# Substitutions in a nanobody against a VapC toxin

The nanobody covered a largely helical surface of a bacterial type II toxin-antitoxin system VapC family toxin, where aliphatic and aromatic side chains lay beside charged ones and short loops. All structures and binding effects described here were calculated, not measured.

Target sequence: MIGIDTNVLVRLVVRDDEPQFQAAYALFQNESIWIADSVVLETEWVLRYAYAYSRQEIVQTFRRLFGLKQVHLTDSARMHQVLAWHEQGLDVADALHMAASRSAKGFASFDQKLVKRAHALGMPFVQDLNS

Starting nanobody: QVQLVESGGGSVQAGGSLRLSCVASGDISKNMVMGWFRQAPGKEREGVAALQLRFGNTYYADSVKGRFTVSLDNAKNTVYLQMNSLKPEDTALYYCAALLPLNIFVGDPEWYDYWGQGTQVTVSA

Predicted structure:
């Protein structure tokens, strides 16, 4: 099993550099691939900011990528929950922070929209620090 | 949603040429890949050519490389497949398809989200 960085993942997803894509693809064909949550977050930001991926494109891309047999995540069920929350309007980073904090007694935020969405999605321990 | 409409199919003798067109409409993303696929009677659908809308990169099946060319007219949202030196083995129903932006499996029909109805190409010996 081999871990990959954001640049390897971006080359594979976007395929804007054919020699680097072929190297990344060969790695994917021959190895089990580890993708850290931090790489997922950075990749989401790169796809959105540098390549203008929409919310739907991010969700569909990651669901397809993370469904590949050779791809391994820290917590696959958690990441699928993150993508489901992103589809419903949460930023990927916010969704991951909340999902990764589920064993804490609560989750605090200044973002009122985030808190409202979290309560609607069944996260009762999310609190608005402005209140 | 994306709608795809192919045209330009027909009958031609071996060695001839045809140009297929695929007009795309709806929510077109520059991050999409447009693919051409074909299905001969009794066979599974197979990839022929693909084009990335954002970068213009093209990909071809080995069986058509050097004979077929895929191109884009951005102004008309139209992808073309120029088919030269046609062989009887090229006889098939040709489909235009669109793939959301995971560019790994551009030749694999299972990954494509949107499909046209197809246009018939018949090549006589």

Numbering runs sequentially along each chain, without an antibody scheme. Substitutions were always in the nanobody, and each mutant was built from and compared with the current lead, initially the starting design.

## S29G

Ser29, in CDR1, hydrogen-bonded to target Glu57. The bottom line on S29G was poorer predicted binding. Glycine hardly reached Glu57, so losing the hydroxyl probably cost a useful polar contact.

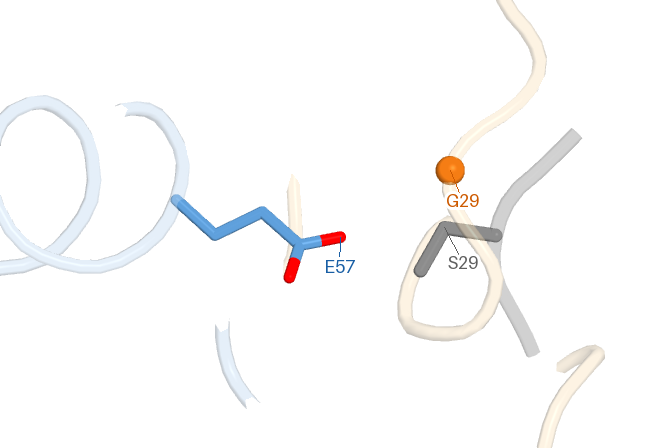
S29G beside target Glu57, with the old side chain gray, the new one orange and target residues blue. Each close-up shows one of several predicted models, with close polar atoms joined by dashes; the text follows the consensus of the predictions, so the two can differ.

## R54M, L99Y and L100T

Arg54, in CDR2, hydrogen-bonded to the target backbone at Ala50 and Tyr51 and lay against Tyr51. In CDR3, Leu99 grazed target Arg64 and Leu100 rested on Gln60. Together, the substitutions hurt modelled binding. Tyr99 remained peripheral and Thr100 met target Glu57. Met54 kept the packing but could not donate the hydrogen bonds, one plausible cause of the decline.

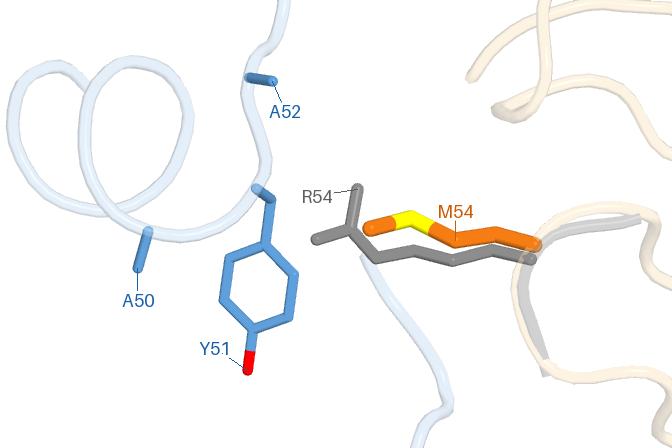
R54M with target Ala50, Tyr51 and Ala52.

## M32A and P101V

Met32, in CDR1, had no lasting target contact. Pro101, in CDR3, lay against target Tyr53 and Glu57, with its backbone hydrogen-bonded to Tyr53. On this prediction, the pair made binding stronger, and the mutant became the current lead. Val101 fitted against target Glu57, Gln60 and Thr61, and its backbone bonded to Arg64. Branched valine may have suited this helix face better, although an indirect contribution from Ala32, still out of contact, could not be excluded.

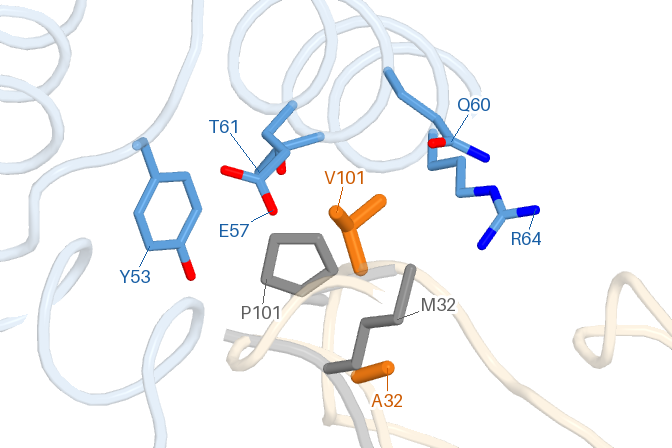
P101V and M32A with target Tyr53, Glu57, Gln60, Thr61 and Arg64.

## N31F, F55I and L100V

Asn31, in CDR1, contacted target Tyr53 and hydrogen-bonded to Glu57. Phe55, in CDR2, covered target Val14, Asp16 and Tyr51, while Leu100 now only brushed Gln60. The net result was much poorer predicted binding. No reliable binding pose emerged, so losing the amide or the aromatic ring could only be suspected as the cause.

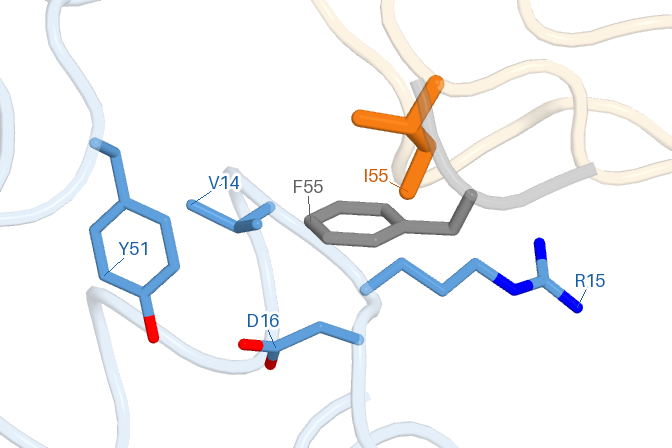
F55I with target Val14, Arg15, Asp16 and Tyr51.

## R54E, Y59N and L100F

In CDR2, Arg54 packed against target Tyr51 and bonded to its backbone, and Tyr59 lay against Arg15. Leu100 skimmed target Gln60. These substitutions badly hurt computed binding. Glu54 lost steady contact, Asn59 scarcely met Arg15, and Phe100 gained nothing. A carboxylate cannot donate hydrogen bonds to backbone carbonyls, and asparagine offers far less surface than tyrosine, so both CDR2 changes probably mattered.

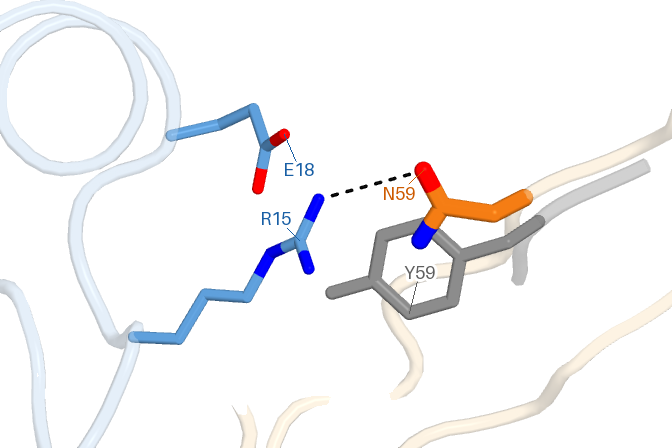
Y59N with target Arg15 and Glu18.

## N57L and F105I

Nanobody Asn57, in CDR2, lightly touched target Arg15, and Phe105, in CDR3, lay across Tyr25 and Leu68. In the prediction, this pair made binding far weaker, and the nanobody could not be placed with confidence. Isoleucine may have covered that hydrophobic patch less well than a flat ring, but neither substitution was tested alone.

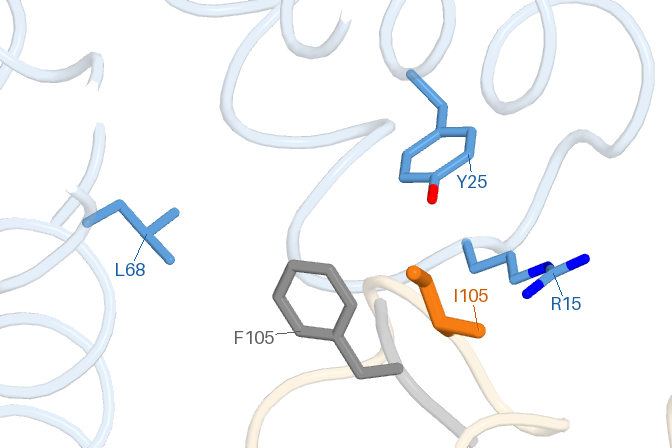
F105I with target Arg15, Tyr25 and Leu68.

## I104M

Ile104, in CDR3, nestled against target Leu12, Phe21 and Tyr25, and its backbone hydrogen-bonded to Arg15. The upshot of I104M was greatly improved predicted binding, making this mutant the current lead. Met104 retained the packing, reached target Phe28 and made a backbone-to-backbone hydrogen bond with Leu12. The longer, unbranched side chain probably fitted further into this aromatic pocket, outweighing the contacts with target Arg15 that the loop gave up.

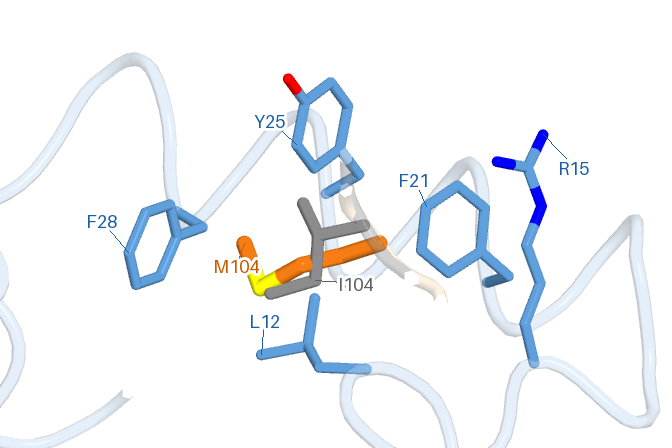
I104M with target Leu12, Arg15, Phe21, Tyr25 and Phe28.

## Y59E and L102K

Tyr59 rested on target Arg15, and Leu102, in CDR3, sat against Val13, Arg64 and Leu65. This combination severely hurt modelled binding and gave no dependable pose. Lysine may have been unwelcome among hydrophobic residues and beside positive Arg64, though removing the tyrosine ring could also have been responsible.

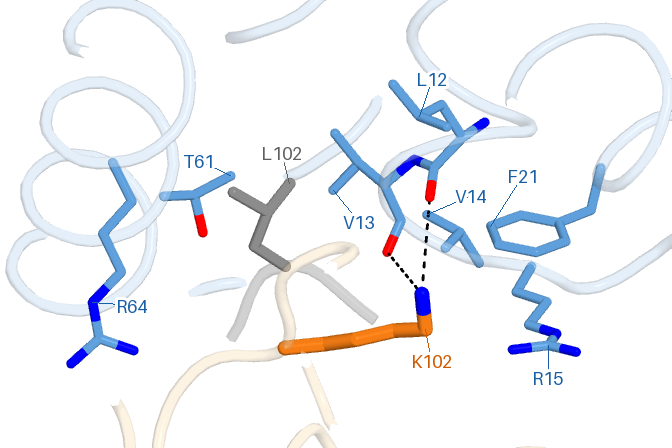
L102K with target Leu12, Val13, Val14, Arg15, Phe21, Thr61 and Arg64.

## V101G

Val101 contacted target Glu57, Gln60, Thr61 and Arg64, with a backbone hydrogen bond to Arg64. By this calculation, V101G made binding weaker. The glycine backbone bonded to target Tyr53 and Thr61 instead, but the packing vanished, as did the bond between Met104 and target Leu12. Valine apparently both filled space and helped position the loop.

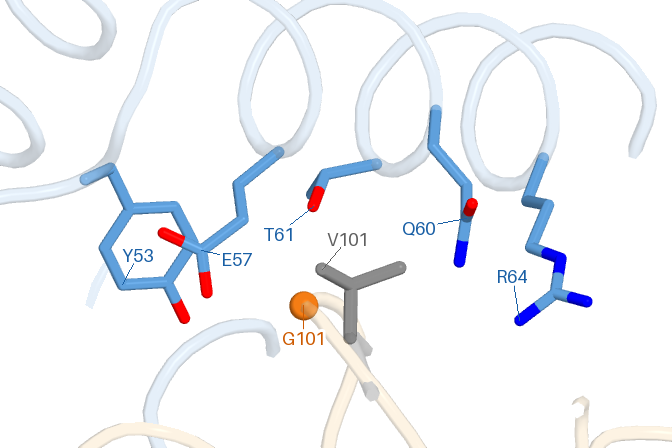
V101G with target Tyr53, Glu57, Gln60, Thr61 and Arg64.

## Q52K and W111E

Gln52, in CDR2, hydrogen-bonded to the backbone of target Val14, and Trp111, in CDR3, leaned on Arg64 and Leu68. The bottom line was much poorer predicted binding, without a trustworthy pose. Lysine near target Arg15 may have been repelled, and glutamate could hardly replace the broad indole surface, but their effects were not separated.

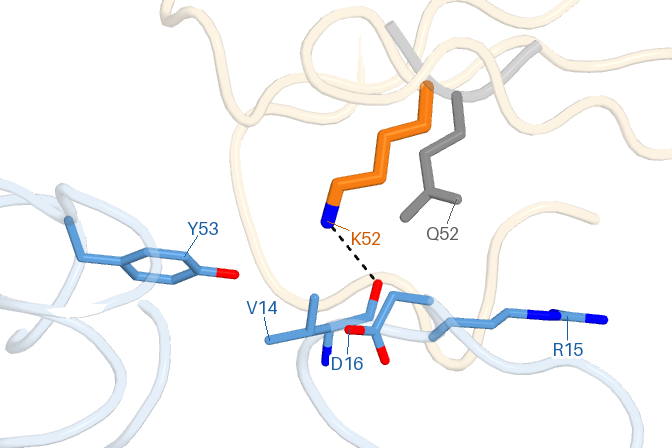
Q52K with target Val14, Arg15, Asp16 and Tyr53.

## S29T

Ser29 still hydrogen-bonded to target Glu57. S29T hurt computed binding. Threonine kept that bond and added packing against Glu57, so the local contacts did not explain the result. Some CDR3 contacts, including Leu102 with target Leu65, were lost, perhaps through a small shift in pose.

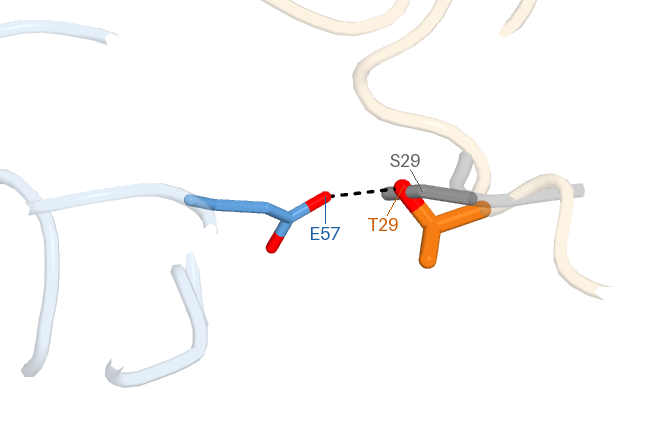
S29T beside target Glu57.

## V101A and L102F

Val101 lay along target Glu57, Gln60, Thr61 and Arg64, and Leu102 against Val13, Arg64 and Leu65. On this prediction, the two substitutions made binding far weaker. Ala101 packed against target Tyr53 and Glu57, while Phe102 exchanged Val13 for Thr61. As with Gly101, Met104 lost its bond to target Leu12, suggesting that a small residue at 101 unseated the loop. The bulky phenylalanine may have compounded this.

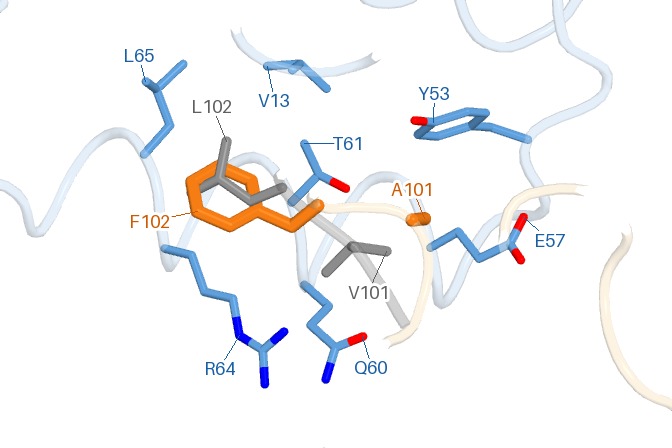
V101A and L102F with target Val13, Tyr53, Glu57, Gln60, Thr61, Arg64 and Leu65.

## L102M

Leu102 occupied the site bounded by target Val13, Arg64 and Leu65. L102M left predicted binding essentially unaffected, and the current lead stayed. Methionine preserved those contacts and added target Thr61, suggesting that the site tolerated another nonpolar chain of similar size.

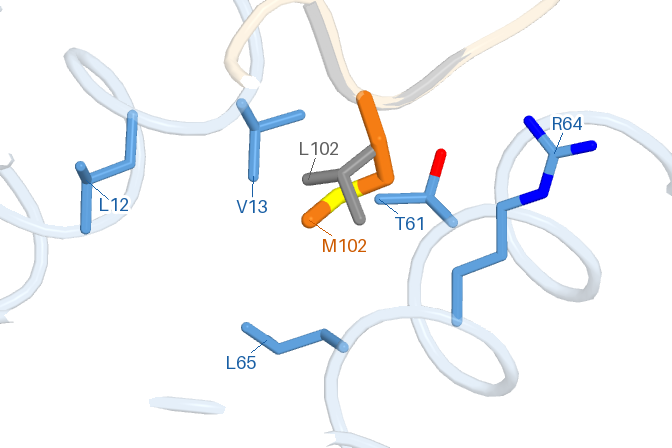
L102M with target Leu12, Val13, Thr61, Arg64 and Leu65.

## S29R, L102V and V106M

Ser29 bonded to target Glu57, Leu102 contacted Val13, Arg64 and Leu65, and Val106, in CDR3, only grazed Arg15. Together, the substitutions helped modelled binding, and the mutant became the current lead. Arg29 formed a salt bridge with target Glu57 and hydrogen-bonded to the Ala52 backbone. Val102 settled against target Thr61 and Arg64, and Met106 against Arg15. Charge pairing and longer reach were plausible benefits, but none could be credited individually.

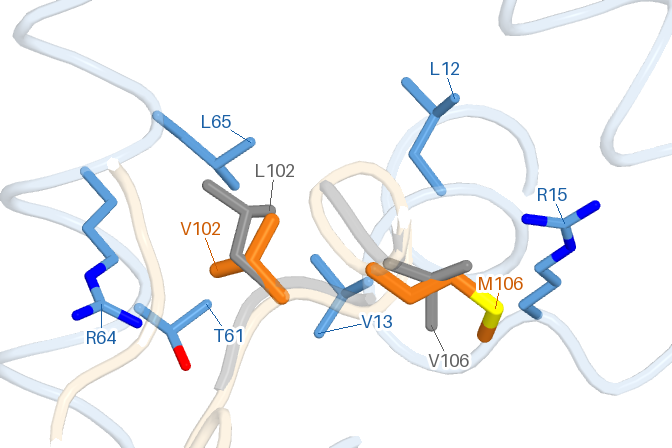
L102V and V106M with target Leu12, Val13, Arg15, Thr61, Arg64 and Leu65.

## R29K

Arg29 packed against and paired with target Glu57 and bonded to the Ala52 backbone. In the prediction, R29K made binding little different, so arginine was retained. Lys29 kept only the packing, implying that the salt bridge and hydrogen bond were dispensable. A long, positive side chain near Glu57 may have sufficed.

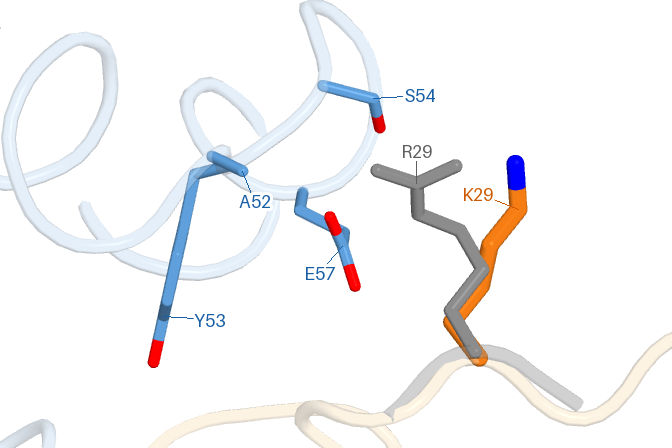
R29K with target Ala52, Tyr53, Ser54 and Glu57.

## V101G in the Arg29, Val102 and Met106 background

Val101 now touched target Glu57, Gln60 and Arg64, its backbone still bonded to Arg64. The result of V101G was much poorer predicted binding. Glycine offered only a backbone bond to target Tyr53, and Tyr59 lost contact with target Arg15. The penalty exceeded the earlier one, perhaps because the smaller Val102 could compensate less than leucine had.

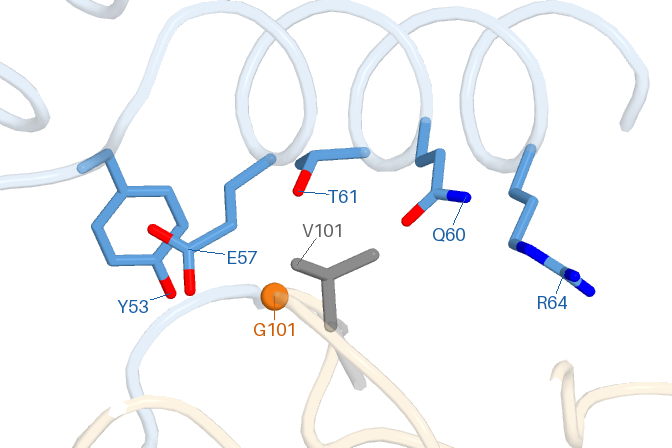
V101G in this background, with target Tyr53, Glu57, Gln60, Thr61 and Arg64.

## The final design and the target's preferences

The best design carried S29R, M32A, P101V, L102V, I104M and V106M. Its interface was modelled with confidence, and its predicted binding far exceeded that of the starting nanobody.

Final nanobody: QVQLVESGGGSVQAGGSLRLSCVASGDIRKNAVMGWFRQAPGKEREGVAALQLRFGNTYYADSVKGRFTVSLDNAKNTVYLQMNSLKPEDTALYYCAALLVVNMFMGDPEWYDYWGQGTQVTVSA

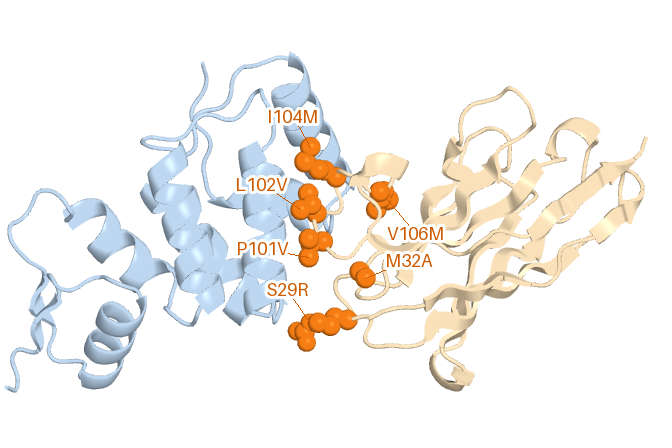
The final complex, with the target pale blue, the nanobody pale orange and side chains that differ from the start as orange spheres.

The predictions most clearly favored two CDR3 residues: flexible methionine at 104, against target Leu12, Phe21 and Tyr25, and valine at 101, against the helix bearing Glu57, Gln60 and Arg64. They accommodated a moderately sized nonpolar residue at 102, methionine at 106 beside target Arg15, and arginine or lysine at 29 beside Glu57.

Evidence from combined substitutions also favored keeping hydrogen-bond donors at 31, 52 and 54 and aromatic rings at 55, 59, 105 and 111. Asn103, bonded to the target backbone at Val13, and Asp113, paired with target Arg64, contributed contacts but were never varied.

The predictions argued against glycine at 101 and glycine or threonine at 29. Less certainly, they disfavored alanine at 101, lysine or phenylalanine at 102, lysine at 52, and glutamate at 54, 59 or 111.